Changing a minibinder against a CDI immunity protein

The target is a CDI immunity protein domain-containing protein from Paenibacillaceae.

Target sequence: MNTVYDDKNKLILMYEEKGLEKGSVIDVLGDFVLEHDIVKVLEGFLNEYIERRDYMGVIYSDEYDVGDEGYFGENRVLFYYGVDDNYDIVSYKELYDYLQVACNFYIEKNSDKKDEINEYLLRIKSKYGIEE

Starting binder: SAEIDRLVDEFVAEANPRMIKDFLMDVLKDDDISPETAIQIFSRVKYLSENSPDAKDPAYQRLIKSSDKLIEMMREKIARR

Computed backbone of the complex, before any changes:
């Protein structure tokens, strides 16, 4: 009990420290780093597609045409966690910032994965067109 | 059963809406919880949210909406058995 809440709370504090406040993004990435294979998750972000689940999803705006009902802007990514219609939308730059925190959290507990994860992050940064 | 309601009441009394939402998702994900038991849990959370002093807050309104949807999802699971 305490360990699960301690882990989630630590991740939330790391996001707060960085001023990253979009709760649906935090909840989805928290689920990914606590309950899933981080490498498969990073491959999904690199490929700009992640298979939806009943209770959460990551949707890239390129799945919609401009003018479609529900279109949420060019070069945007929508995150939802739960079944309450709450969601957050991020730019690729914002998404990369959230990914860095989630990956750093994972690396603190899995330092043997550091080089592999950082390599994926660099590839994602390049794919998303993010400059320093 | 009455013990399930008591346990839900004890959790919700000490929880904020974010923790309650995480709990609802944990129930949904738990394959060991029968759909009937899940409906009881979701119904109890809905009742407590509706009767909260903070029921008008958007967070509690979202919990009520989520609980309704989750109950619907469980009824569909039962119908397919």
């Amino acid at each position: 009990m305490n360990t699960v809440y301690d882990d989630k709370n630590k991740l939330i504090l790391m996001y707060e420290e960085k001023g990253l406040e979009k709760g649906s993004v935090i909840d989805v990435l928290g689920d990914f780093v606590l309950e899933h294979d981080i490498v498969k998750v990073l491959e999904g972000f690199l490929n700009e597609y992640i298979e939806r689940r009943d209770y959460m999803g990551v949707i890239y705006s390129d799945e919609y045409d401009v003018g479609d009902e529900g279109y949420f802007g060019e070069n945007r990514v929508l995150f939802y966690y739960g079944v309450d219609d709450n969601y957050d939308i991020v730019s690729y730059k914002e998404l990369y910032d959230y990914l860095q925190v989630a990956c750093n959290f994972y690396i603190e507990k899995n330092s043997d994965k550091k080089d592999e994860i950082n390599e994926y992050l660099l590839r994602i940064k390049s794919k998303y067109g993010i400059e320093e | 059963s009455a013990e399930i309601d008591r346990l839900v009441d004890e959790f919700v009394a000490e929880a904020n809406p974010r923790m309650i939402k995480d709990f609802l998702m944990d129930v949904l994900k738990d394959d060991d919880i029968s759909p009937e038991t899940a409906i009881q849990i979701f119904s109890r959370v809905k009742y407590l949210s509706e009767n909260s002093p903070d029921a008008k807050d958007p967070a509690y309104q979202r919990l009520i909406k989520s609980s309704d949807k989750l109950i619907e999802m469980m009824r569909e699971k039962i119908a397919r058995r």

All structures and outcomes here are computed predictions, not measurements, and real binding may differ.

Problem. Binder D22 forms a salt bridge with target K8, while F11 and L28 graze target Y5 and Y55. Do F11→Y, D22→V and L28→Q weaken predicted binding?

Solution. Yes, it is weaker, so the starting design remains the current lead. Y11 rests against target Y5 and Q28 makes only glancing contact. V22 touches target K8 but cannot pair with its charge, which may be the cost.

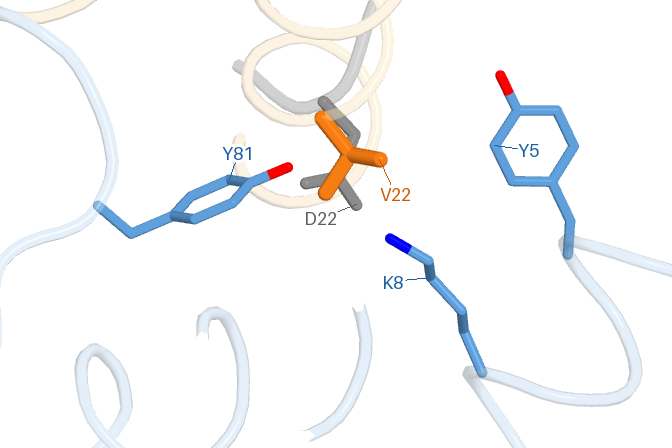
D22→V near target Y5, K8 and Y81, with the old side chain gray, the new one orange and target residues blue. These views use one predicted model apiece and draw its polar contacts as dashes; the text counts only contacts that most of the models share.

Problem. Binder K21 hydrogen-bonds to the backbone of target Y81 and pairs with D84. M25 lies against target Y55, Y81 and G82, and R62 against D84 and N86. With K21→H, M25→Y and R62→N, is the binder predicted to be less sticky?

Solution. Yes, less sticky. Y25 bonds to the backbone of target V83 but leaves Y81, while H21 and N62 only brush D84. Removing both positive charges beside that aspartate plausibly hurts.

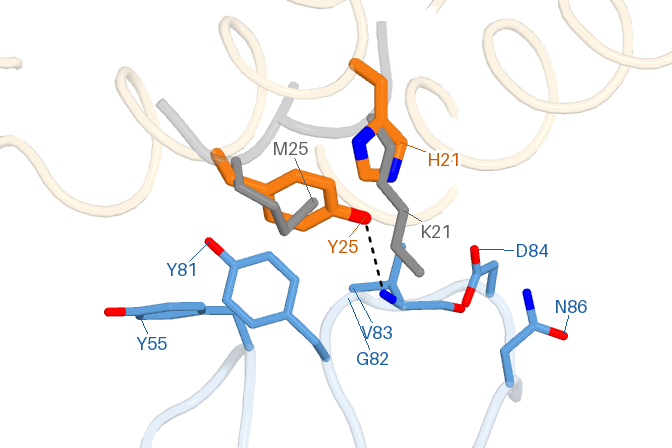
M25→Y and K21→H near target Y55, Y81, G82, V83 and D84.

Problem. Binder K29 forms salt bridges with target D31 and E35, K65 pairs with D85, and M25 contacts Y55, Y81 and G82. Would M25→W, K29→H and K65→R loosen the modelled grip?

Solution. Yes, greatly, and no reliable complex emerges. Tryptophan may be too bulky, and mostly neutral histidine is a poor partner for two acids.

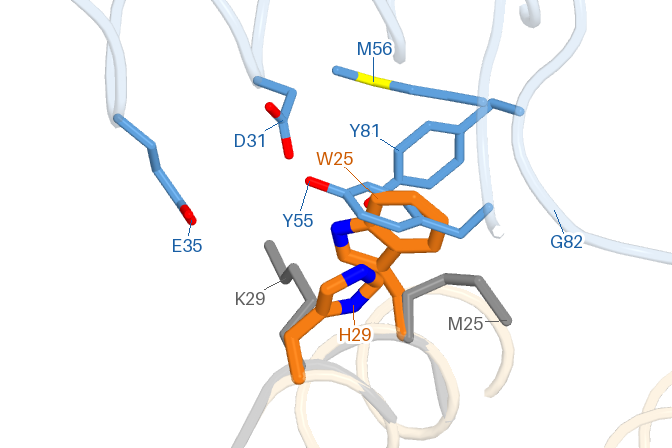
M25→W and K29→H, overlaid on the earlier pose, near target D31, E35, Y55 and Y81.

Problem. Binder R18 touches target I12, and K21 and M25 both touch Y81. Should a variant with R18→Y, K21→M and M25→I be expected to bind worse than the current lead?

Solution. Yes, far worse, with its placement uncertain. Methionine cannot supply lysine's polar bonds, and branched isoleucine may fit poorly at 25.

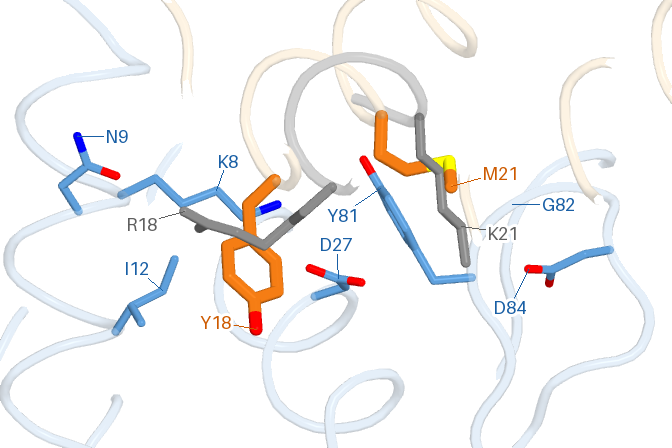
R18→Y and K21→M near target K8, I12, Y81 and D84.

Problem. The same binder residues, facing target I12 and Y81, now change differently. Identify the impact of R18→N, K21→L and M25→Q on predicted binding strength.

Solution. It drops sharply, leaving no trustworthy pose. Leucine cannot pair with target D84, and glutamine probably suits the aromatic surface less than methionine does.

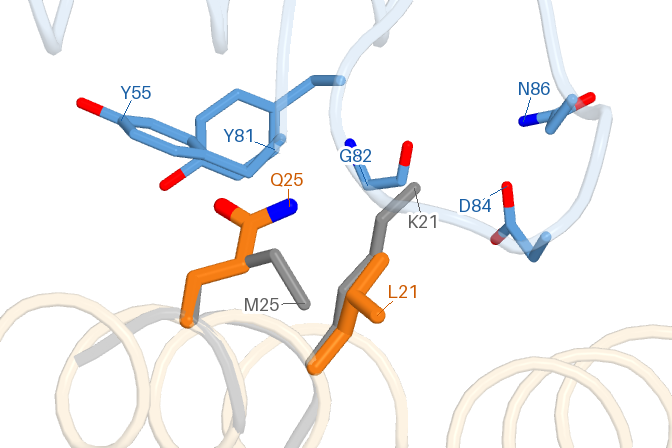
K21→L and M25→Q, overlaid on the earlier pose, near target Y55, Y81 and D84.

Problem. Binder R18 touches target I12, and D22 pairs with K8 but sits near the like-charged D27. Do R18→W and D22→Q weaken predicted binding?

Solution. No, they strengthen it, and this variant becomes the current lead. W18 covers target K8, N9 and I12 and hydrogen-bonds to D27. Q22 nestles against target Y5 and Y81 and bonds to K8 and Y81. A broad ring probably buries more surface, while a neutral amide keeps polar contacts without repulsion.

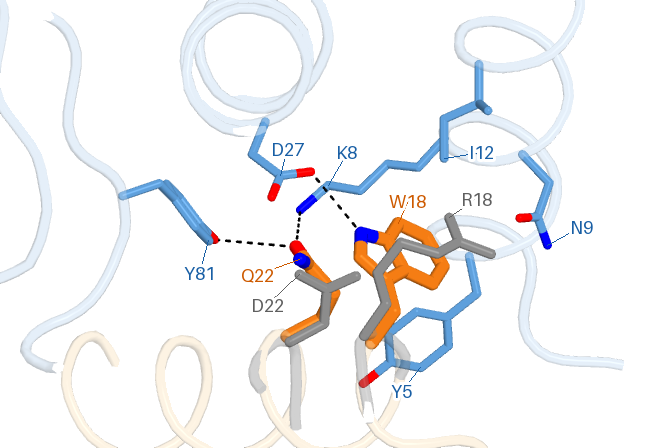
R18→W and D22→Q near target Y5, K8, I12, D27 and Y81.

Problem. Binder K21 engages target Y81 and D84, K69 touches V83, and F42 has no lasting contact. With K21→H, F42→Y and K69→M, is the binder predicted to be less sticky?

Solution. No, stickier, and all three carry forward. H21 leans on target Y81, M69 on V83 and D84, and M73 now reaches V83; Y42 stays clear. Binder R62 takes over the bonds to target Y81 and D84, which may explain why H21 fares better here than alongside N62.

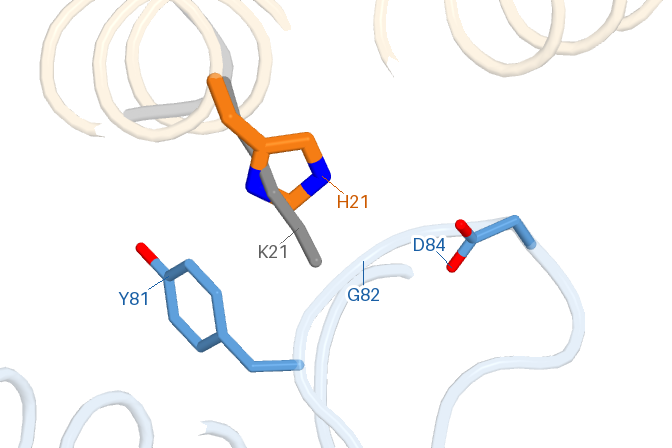
K21→H near target Y81, G82 and D84.

Problem. Binder R6, E10 and K56 have no lasting contact with the target. Would R6→A, E10→A and K56→S loosen the modelled grip?

Solution. No, it stays about the same, and the current lead stands. The replacements also stay off the target, so there is probably little to gain or lose.

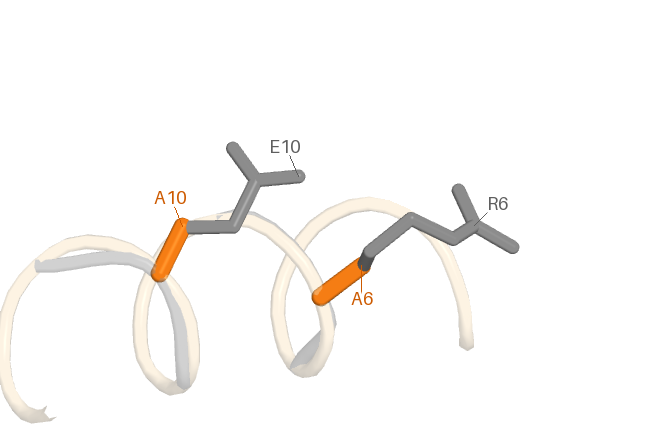
R6→A and E10→A, with no target residue close enough to draw.

Problem. Binder K29 pairs with target D31 and E35, M73 touches V83, and S66 grazes V83 and D84. Should K29→T, S66→A and M73→L be expected to bind worse than the current lead?

Solution. Yes, much worse, without a dependable pose. Short, uncharged threonine cannot keep the salt bridges, a likely contributor.

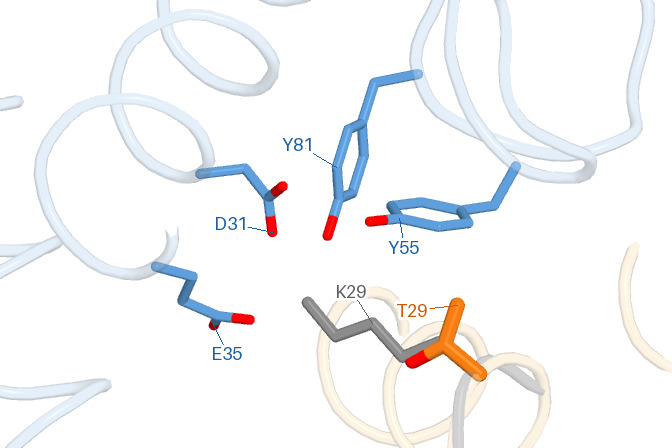
K29→T, overlaid on the earlier pose, near target D31, E35 and Y55.

Problem. Binder M19 rests on target Y5, Q22 bonds to K8, D27 and Y81, and S66 skims V83 and D84. Identify the impact of M19→Y, Q22→E and S66→Q on predicted binding strength.

Solution. It falls steeply, and the docking becomes uncertain. Glutamate puts negative charge back near target D27, and either larger neighbour might crowd the interface.

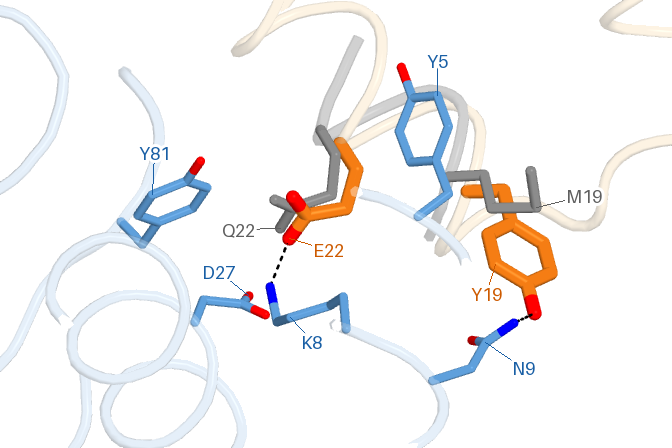
Q22→E and M19→Y near target Y5, K8, D27 and Y81.

Problem. Binder F23 grazes target Y5, M25 lies against Y55, Y81 and G82, and M73 meets V83. Do F23→L, M25→R and M73→L weaken predicted binding?

Solution. Yes, severely, with no convincing complex. Arginine may bury a charge on a largely nonpolar patch, though L73 also appeared in an earlier losing variant.

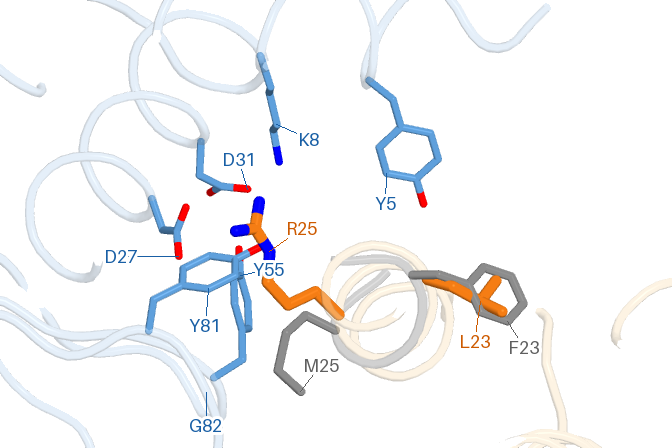
M25→R and F23→L, overlaid on the earlier pose, near target Y5, Y55 and Y81.

Problem. Binder Q22 bonds to target K8, D27 and Y81, D26 bonds to Y5, and S66 brushes V83 and D84. With Q22→M, D26→P and S66→D, is the binder predicted to be less sticky?

Solution. Yes, far less, and its position is unresolved. Methionine gives up the amide's bonds, proline may disrupt the second helix, and aspartate could repel target D84.

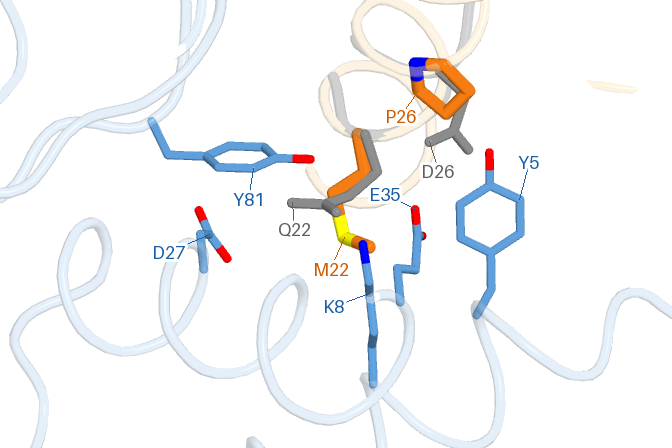
Q22→M and D26→P, overlaid on the earlier pose, near target Y5, K8 and Y81.

Problem. Binder K29 pairs with target D31 and E35, K65 pairs with D85, and M69 touches V83 and D84. Would K29→F, K65→R and M69→A loosen the modelled grip?

Solution. Yes, drastically, with no credible pose. Like histidine and threonine, phenylalanine lacks lysine's firm charge, suggesting that the acidic pair needs it.

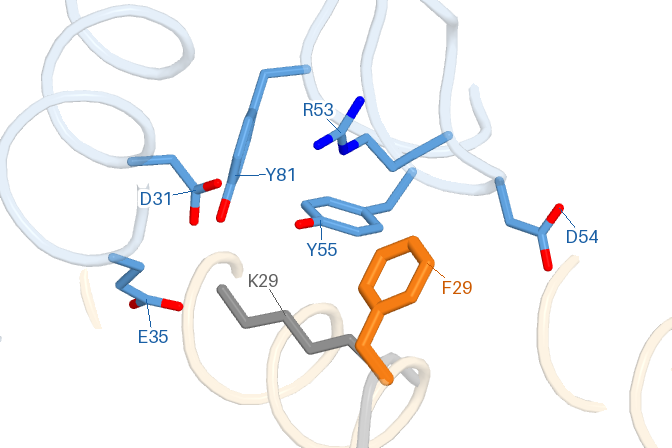
K29→F, overlaid on the earlier pose, near target D31, E35 and Y55.

Problem. Binder N16 and K56 sit in loops without lasting target contact, and M69 touches target V83 and D84. Should N16→L, K56→S and M69→K be expected to bind worse than the current lead?

Solution. No, better, and this variant becomes the current lead. K69 touches target V83, while L16 and S56 stay clear. W18 gains target Y5 and Q22 bonds to D31, but both let go of D27, and M25 leaves Y55. These mixed shifts do not clearly explain the gain.

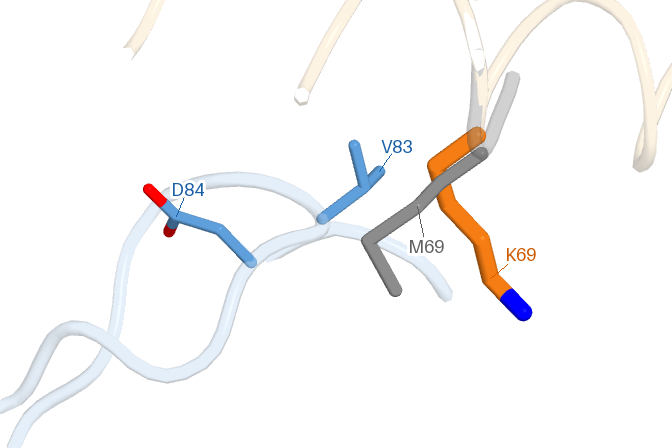
M69→K beside target V83 and D84.

Problem. Binder E14 grazes target N2, L28 rests on Y55, and K69 on V83. Identify the impact of E14→D, L28→A and K69→M on predicted binding strength.

Solution. It decreases greatly. D14 grazes target M1, A28 still meets Y55 and M69 adds D84, but Q22 loses D31 and Y81. Since M69 featured in an earlier improvement, the smaller side chain at 28 may matter more.

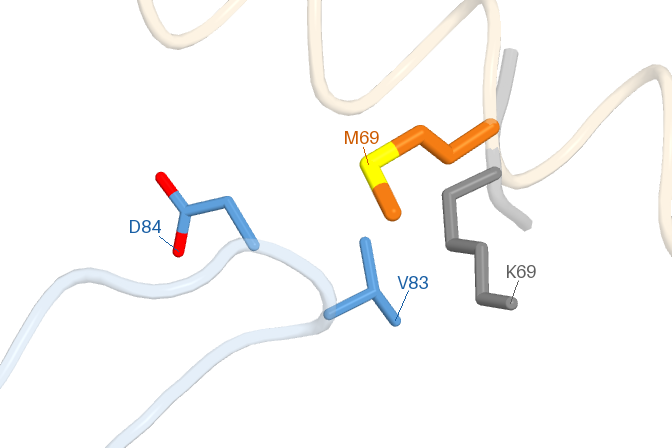
K69→M beside target V83 and D84.

Problem. Binder M25 lies against target Y81, G82 and V83, L28 against Y55, and M73 against V83. Do M25→K, L28→I and M73→Y weaken predicted binding?

Solution. Yes, by a wide margin, and no firm pose remains. Three nonpolar contacts change together, and a charge at 25 is one plausible culprit.

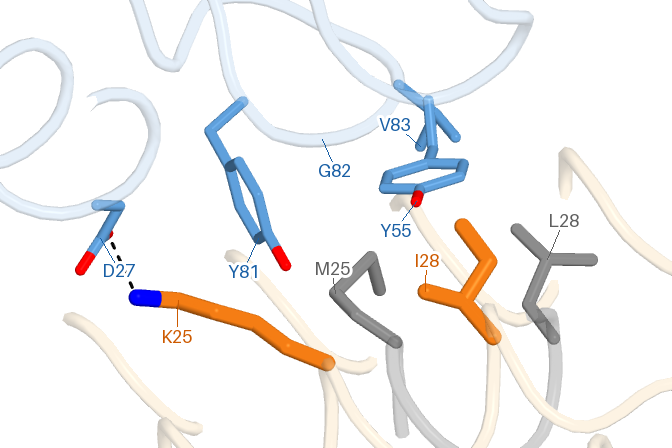
M25→K and L28→I near target Y55, Y81, G82 and V83.

Problem. Binder W18 covers target Y5, K8, N9 and I12, H21 touches Y81, and R62 bonds to Y81 and D84. With W18→R, H21→K and R62→Q, is the binder predicted to be less sticky?

Solution. Yes, much less. K21 recovers the bonds to target Y81 and D84 as Q62 withdraws, but R18 touches only I12. Losing tryptophan's broad coverage probably accounts for part of the drop.

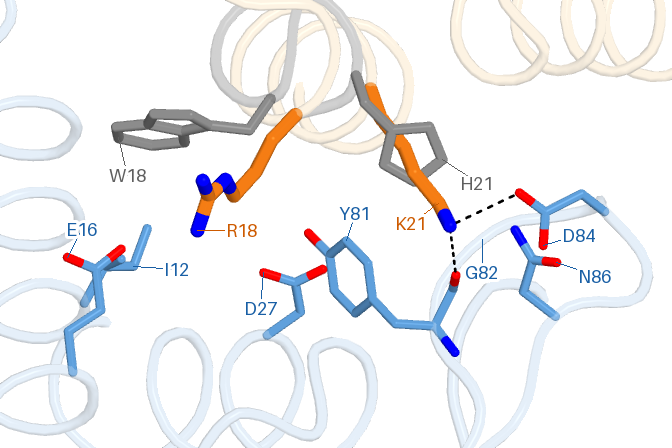
W18→R and H21→K near target I12, Y81 and D84.

Problem. Binder M19 rests on target Y5, and M25 on Y81, G82 and V83. Would M19→K and M25→F loosen the modelled grip?

Solution. Yes, greatly, with no reliable placement. A rigid ring may not fit where flexible methionine does, and lysine may suit target Y5 poorly.

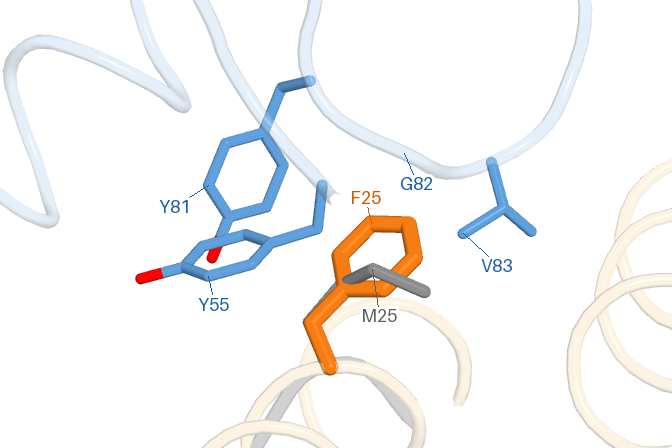
M25→F, overlaid on the earlier pose, near target Y55, Y81, G82 and V83.

The best design carries N16→L, R18→W, K21→H, D22→Q, F42→Y and K56→S, with K69 restored. It is predicted to bind far better than the start, through a confidently modelled interface.

Final binder: SAEIDRLVDEFVAEALPWMIHQFLMDVLKDDDISPETAIQIYSRVKYLSENSPDASDPAYQRLIKSSDKLIEMMREKIARR

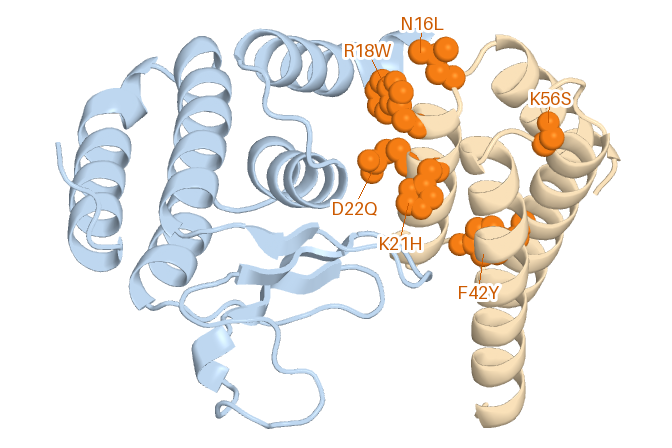
The final complex, with the target pale blue, the binder pale orange and side chains that differ from the start as orange spheres.

The predictions favor a binder whose second helix carries most of the interface: a broad aromatic at 18 over target Y5, K8, N9 and I12, a neutral amide at 22 bonding to K8, D31 and Y81, flexible methionine at 25 against Y81 through V83, leucine at 28 on Y55, and lysine at 29 for D31 and E35. Histidine at 21 suits target Y81 when R62 serves D84, and binder K69, L70 and M73 gather around target V83.

They disfavor bulky, branched or polar replacements for M25, loss of charge at 29 or 62, acidic or nonpolar residues at 22, and proline within that helix. Every variant combined changes, so these preferences remain inferences.